Q: The target is Excinuclease ABC subunit A, or a portion of it: MIQSFRCKHTRLLFEGGYPPRFRGFKDTAIRKLTQLDAAQTLEFLRSPPGNQLGALKGDRKEQYSIRINSQFRLCFIWTNNGPTDVEIVDYHS

The starting binder is a nanobody: QVQLQESGGGLVQAGGSLRLSCAASGSSSSIVYAGWYRQAPGKQREFVAISTDRRILYAGSVKGRFTISRDNAKNTVYLQMNSLEPEDTAVYYCNVLMSGGEYWGQGTQVTVSA

Backbone model:
Amino acid sequence: MIQSFRCKHTRLLFEGGYPPRFRGFKDTAIRKLTQLDAAQTLEFLRSPPGNQLGALKGDRKEQYSIRINSQFRLCFIWTNNGPTDVEIVDYHS
Amino acid sequence: QVQLQESGGGLVQAGGSLRLSCAASGSSSSIVYAGWYRQAPGKQREFVAISTDRRILYAGSVKGRFTISRDNAKNTVYLQMNSLEPEDTAVYYCNVLMSGGEYWGQGTQVTVSA
């Protein structure tokens, strides 16, 4: 289960709030957050393939992401106790 | 292969109730999470309800009127819809995540007449 959030807006959305910055993709983001919270292993997140699970580099070394849409990804650190530092991030495409 | 069969939709007068069912077949895996989404004509699909082992979450527009539940022995998820309003008119889709992947139903029409 999700252990921590890096972003208060991402936590608000996970808790059923309505942060305006995520308005256009709220229901996809809620679904991906729910999948992340339910994941028992990192491999679980490779399905469906549209998640495009990937390891990140550079400033986000040690993080993974799954796709929300063409612009936004859900980023996190995977630990033995579950994902930490969960954040919706703008990956301008 | 996993198949979702939705049922329970139809035409109902405002103030009425419907119970939607979504049965998963073709797998012995249990449901990890389940949810209901809806799409009215000309609108984006919107979240209605989600159920996991740890939490249940409702959209604000249906909270207190709709109840999601699950029967894990039957791999079936339900949506009890009470106090229906014309604005609840939409195609309702169930969504389930099982160990083998994520699945969507074909949708069931709910029409609420004034």

Where do they meet?

A: The site centres on the target's helical stretch from D27 to A38, with M1, F14, G16, F44 and P48 around it. The binder's framework residues Y37, R45, F47 and W104 cover target D27, I30 and R31. CDR1 meets target T34, Q35 and F44; CDR2 meets M1, F14, G16 and D37; and CDR3 meets R31, F44 and P48. Numbering is sequential along each chain, with no antibody scheme. All structures and outcomes here are computed, not measured.

Q: With the starting design as the template, what does R to T at binder position 54 do?

A: Predicted binding is essentially unchanged. In CDR2, R54 rests against target M1 and forms a salt bridge with target D37. Threonine keeps only the M1 contact, which suggests the charge pair is dispensable. The template changes only for an improvement, so R54 stays.

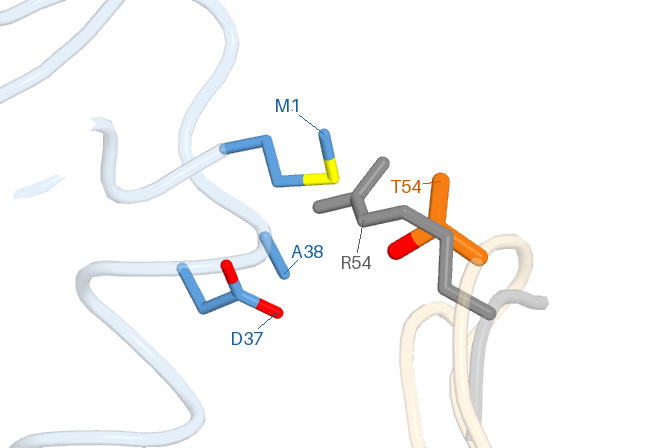
R to T at position 54, with the old side chain gray, the new one orange, and target M1, D37 and A38 blue. Dashes in these pictures mark polar contacts in a single prediction; the text follows the consensus of the predictions, so the two can differ.

Q: And R to S at position 54?

A: This variant is about level by the score. The small serine gives up the salt bridge and only grazes target M1 and D37, so even the packing on M1 seems to matter little.

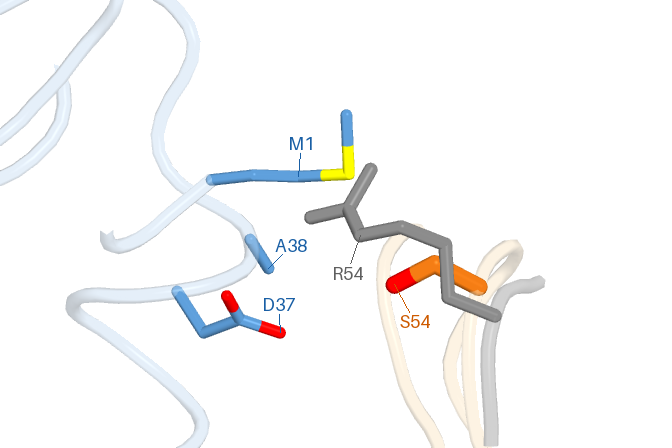
R to S at position 54, with target M1, D37 and A38.

Q: What about I to L at position 50?

A: It is a comparable predicted binder. I50, in CDR2, just brushes target I30 and T34. Leucine, the same size but branched farther out, settles against T34 without an evident benefit.

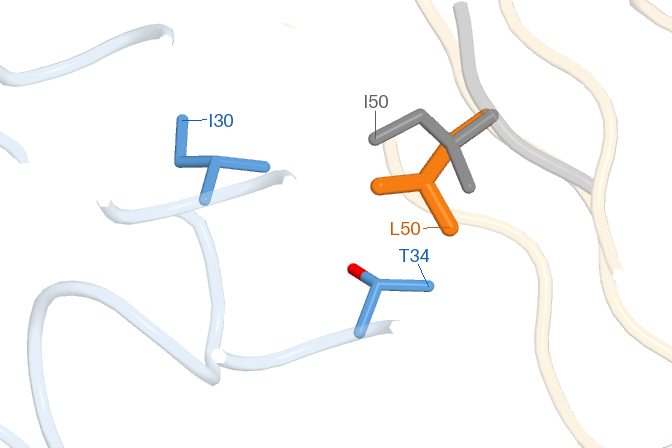
I to L at position 50, with target I30 and T34.

Q: How does I to F at position 50 fare?

A: Predicted binding is reduced. The variant cannot be placed reliably on the target, so its contacts are unknown. A rigid ring may be too bulky for the space isoleucine occupies beside target I30 and T34.

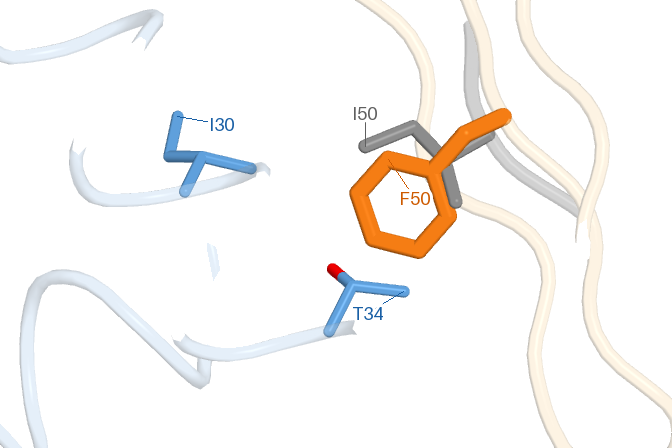
I to F at position 50, beside target I30 and T34.

Q: What comes of R to F at position 54?

A: Predicted binding stays about the same. The ring keeps the contact with target M1 and trades the D37 salt bridge for nonpolar packing against target A38, apparently an even exchange.

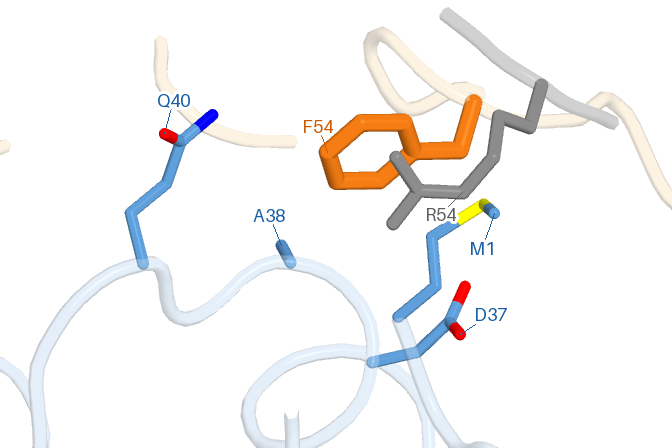
R to F at position 54, with target M1, D37, A38 and Q40.

Q: And Y to K at position 33?

A: That gives a poorer predicted binder. In CDR1, Y33 lies against T34 and Q35 on the target helix, whereas the lysine variant has no dependable pose. A flexible, charged chain probably substitutes badly for a broad ring on this surface.

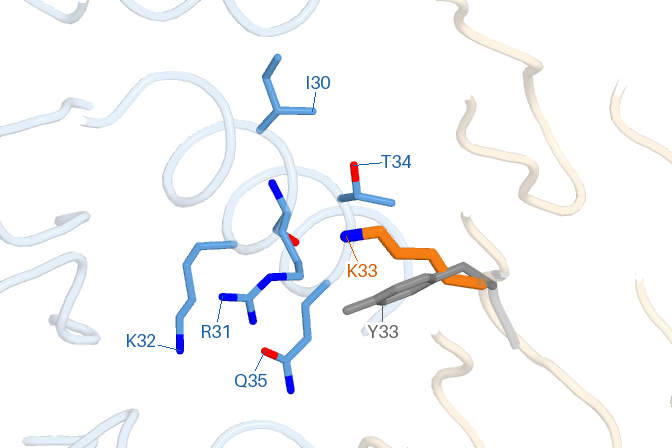
Y to K at position 33, laid onto the template's pose, with target R31, K32, T34 and Q35.

Q: What does S to M at position 99 do?

A: It leaves predicted binding effectively unchanged. S99, in CDR3, has no consistent partner, while methionine reaches target F44. Binder R45 also no longer sits near the like charge of target R31. Both changes look favorable, so the contacts don't explain the flat result.

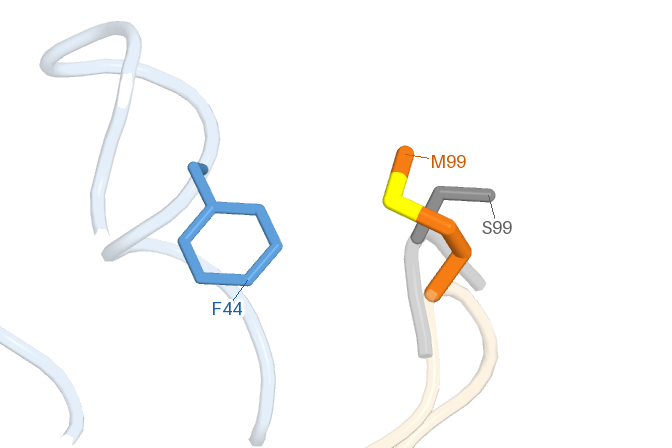
S to M at position 99, with target F44.

Q: How about L to Y at position 57?

A: The variant is inferior by the score. L57, in CDR2, packs against target G16, and with tyrosine the binding arrangement becomes uncertain. Since glycine has no side chain, leucine presumably sits close to the target backbone, where a longer ring may not fit.

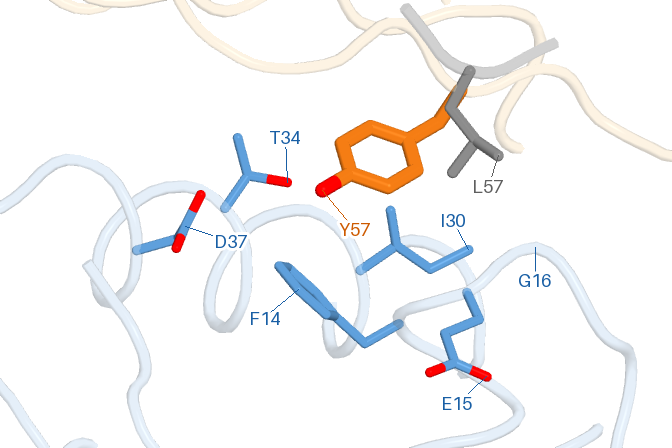
L to Y at position 57, with target residues including F14, E15 and G16.

Q: And R to I at position 54?

A: Predicted binding is reduced, and no trustworthy pose shows what becomes of the contacts with target M1 and D37. The cause is unclear. Lost charge, greasiness and branching near the backbone each fail as a sole explanation, because serine, phenylalanine and threonine are tolerated.

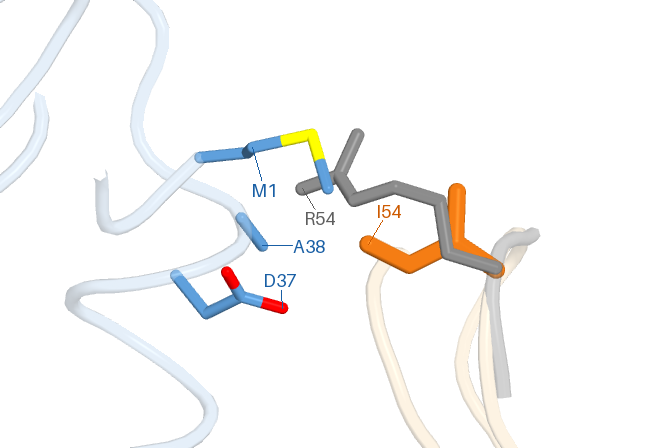
R to I at position 54, with target M1, D37 and A38.

Q: What about R to Y at position 54?

A: By the score, it roughly ties with the template. Tyrosine stays against target M1, loses the D37 salt bridge and hydrogen-bonds to target Q40, while binder L57 picks up target E15. The new polar partner seems no more useful than the old one.

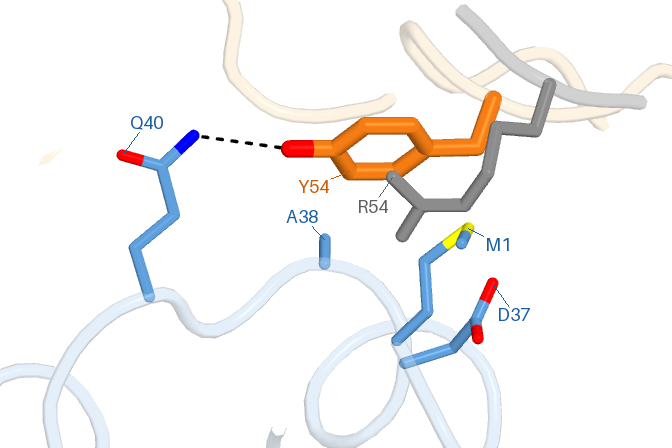
R to Y at position 54, with target M1, D37, A38 and Q40.

Q: What happens with G to P at position 101?

A: Predicted binding is about unchanged. Either residue at this CDR3 position only skims target S47. With proline, the backbone of binder G100 hydrogen-bonds to S47 and binder L57 meets target E15, but neither contact brings a clear gain.

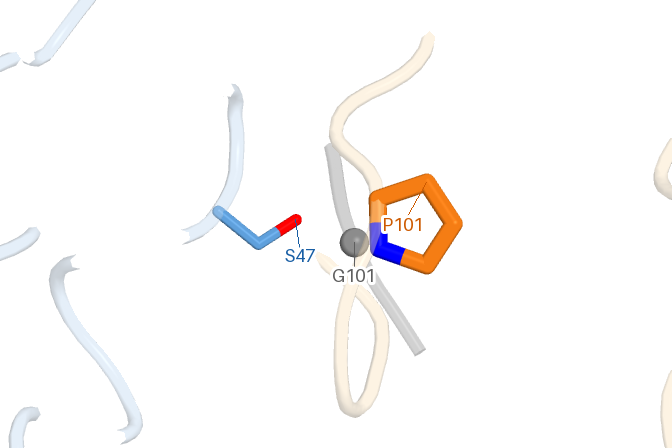
G to P at position 101, with target S47.

Q: And V to L at position 32?

A: It is an equivalent predicted binder. Both side chains pack from CDR1 against target F44, so valine appears to supply enough nonpolar surface already.

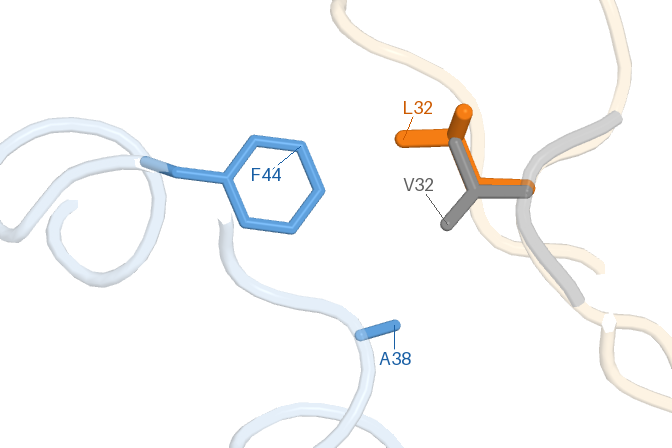
V to L at position 32, with target A38 and F44.

Q: How does I to V at position 50 compare?

A: The two are about even by the score. Valine is one carbon smaller and has the same glancing contact with target I30 and T34. The template is still the starting design.

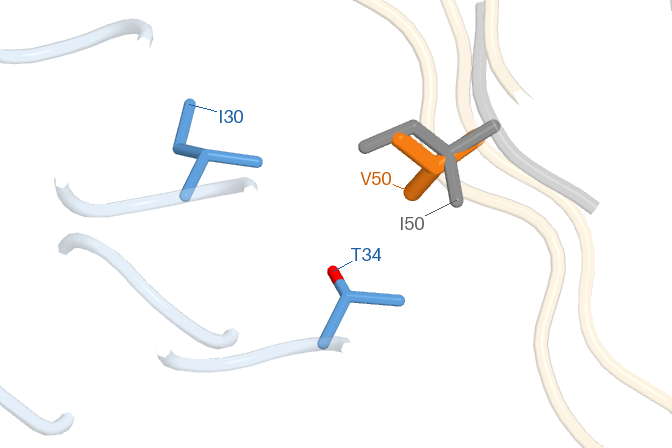
I to V at position 50, with target I30 and T34.

Q: What does L to R at position 97 do?

A: Predicted binding is greatly improved. L97, in CDR3, offers only packing against target F44. Arginine keeps that and adds hydrogen bonds to the backbone of target F44 and S47, while binder Y33 gains contact with target A38. The likely advantage is that arginine's hydrocarbon stem stands in for leucine while its tip donates to carbonyl oxygens in the target loop. This variant becomes the template.

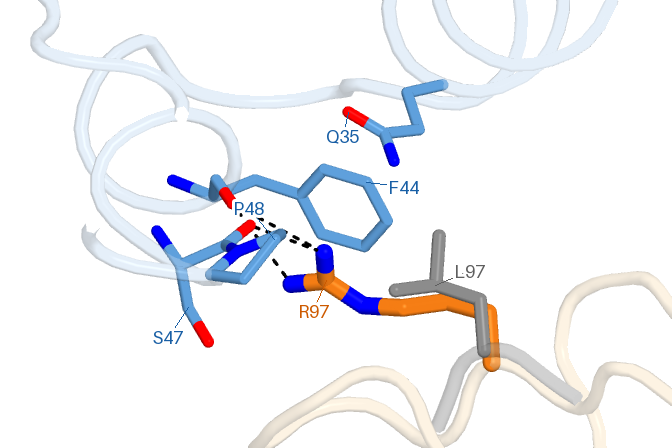
L to R at position 97, with target Q35, F44, S47 and P48.

Q: On that template, what about R to E at position 55?

A: It is a far poorer predicted binder, and the edit is dropped. R55, in CDR2, lies against target F14, and the glutamate variant has no reliable placement. A short, negative side chain is probably a poor partner for an aromatic ring, and nearby target D37 may repel it.

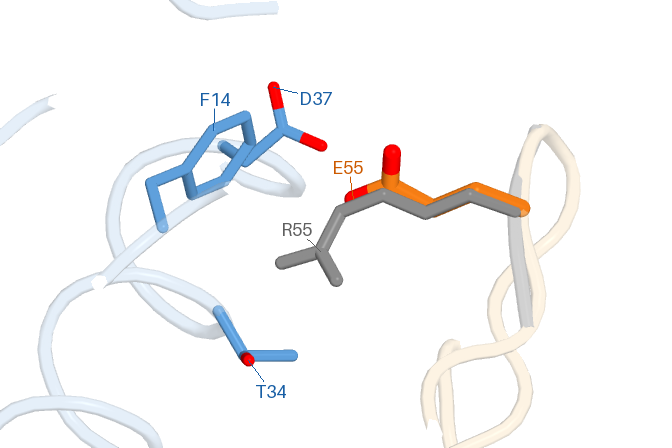
R to E at position 55, laid onto the template's pose, with target F14, T34 and D37.

Q: And G to L at position 101?

A: Predicted binding is sharply reduced, so glycine stays. G101 makes only faint contact with target S47, and the leucine complex is too uncertain to interpret. Proline's tolerance on the earlier template argues against a strict need for glycine's flexibility. Leucine's bulk may instead crowd the site or reshape CDR3.

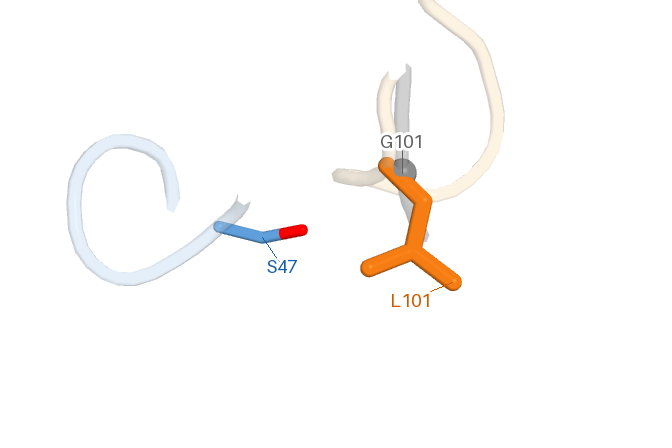
G to L at position 101, laid onto the template's pose, with target S47.

Q: What comes of T to S at position 52?

A: The variant is far superior by the score. Both residues at this CDR2 position hardly reach target T34, and the differences appear elsewhere. Binder R54 now packs against target D37 and binder R55 hydrogen-bonds to T34, although binder Y33 loses target A38. Removing a methyl group may let CDR2 settle more snugly on the helix. The new template carries both S52 and R97.

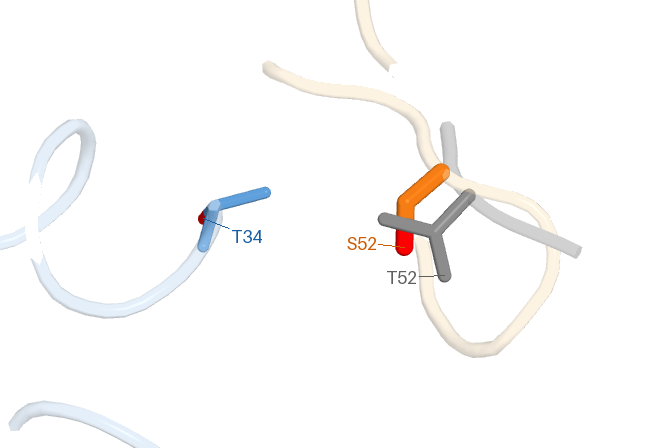
T to S at position 52, with target T34.

Q: How does R to K at position 97 fare?

A: Predicted binding is reduced. Lysine packs against target Q35 and F44 but loses the hydrogen bonds to the F44 and S47 backbone. A new bond from binder R55 to the backbone of target F14 does not make up the difference. Positive charge alone seems insufficient, pointing to arginine's reach and its flat array of hydrogen-bond donors. R97 stays.

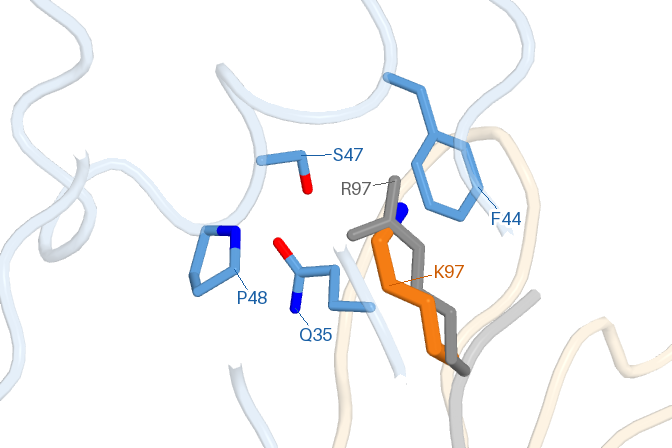
R to K at position 97, with target Q35, F44, S47 and P48.

Q: And S to N at position 99?

A: Predicted binding is practically unchanged, and the template keeps serine. Both small polar residues sit at the fringe of target F44. Binder E102 adds packing against its salt-bridge partner, target R31, to little apparent effect.

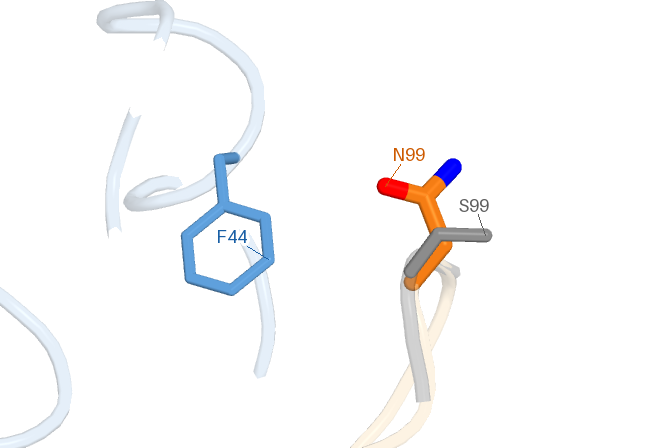
S to N at position 99, with target F44.

Q: Which design is best overall?

A: The one with L to R at position 97 and T to S at position 52, a far better predicted binder than the start, with a confidently modelled interface: QVQLQESGGGLVQAGGSLRLSCAASGSSSSIVYAGWYRQAPGKQREFVAISSDRRILYAGSVKGRFTISRDNAKNTVYLQMNSLEPEDTAVYYCNVRMSGGEYWGQGTQVTVSA

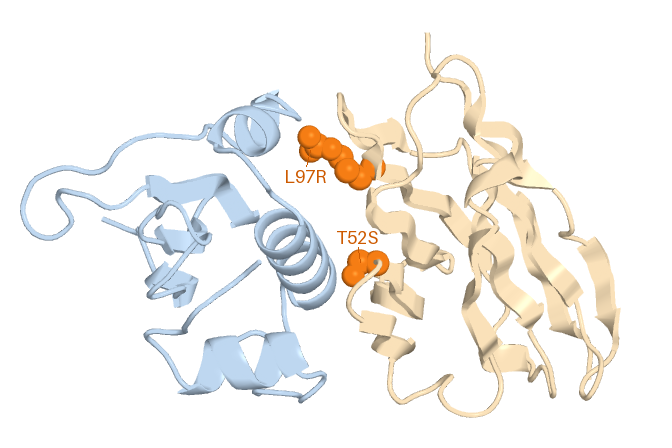
The final complex, with the target pale blue, the binder pale orange, and the edited side chains S52 and R97 as orange spheres.

Q: So what does this target want from a binder?

A: The predictions favor arginine at binder position 97, packing on target F44 and bonding to the backbone of F44 and S47. They also favor serine at 52, which seems to help its neighbours engage target T34 and D37. They support keeping the binder's aromatic Y33 on target T34 and Q35, its long, positive R55 on F14, and its aliphatic L57 on G16, though each is compared with just one alternative. The binder's framework aromatics and the salt bridges from R45 to target D27 and E102 to target R31 persist, but no edit tests them.

Binder position 50 accepts aliphatic side chains, 32 takes valine or leucine, and 54 and 99 allow several kinds without predicted gain. The predictions disfavor more bulk in the form of phenylalanine at 50, tyrosine at 57 or leucine at 101, along with isoleucine at 54, glutamate at 55, and lysine at 33 or 97.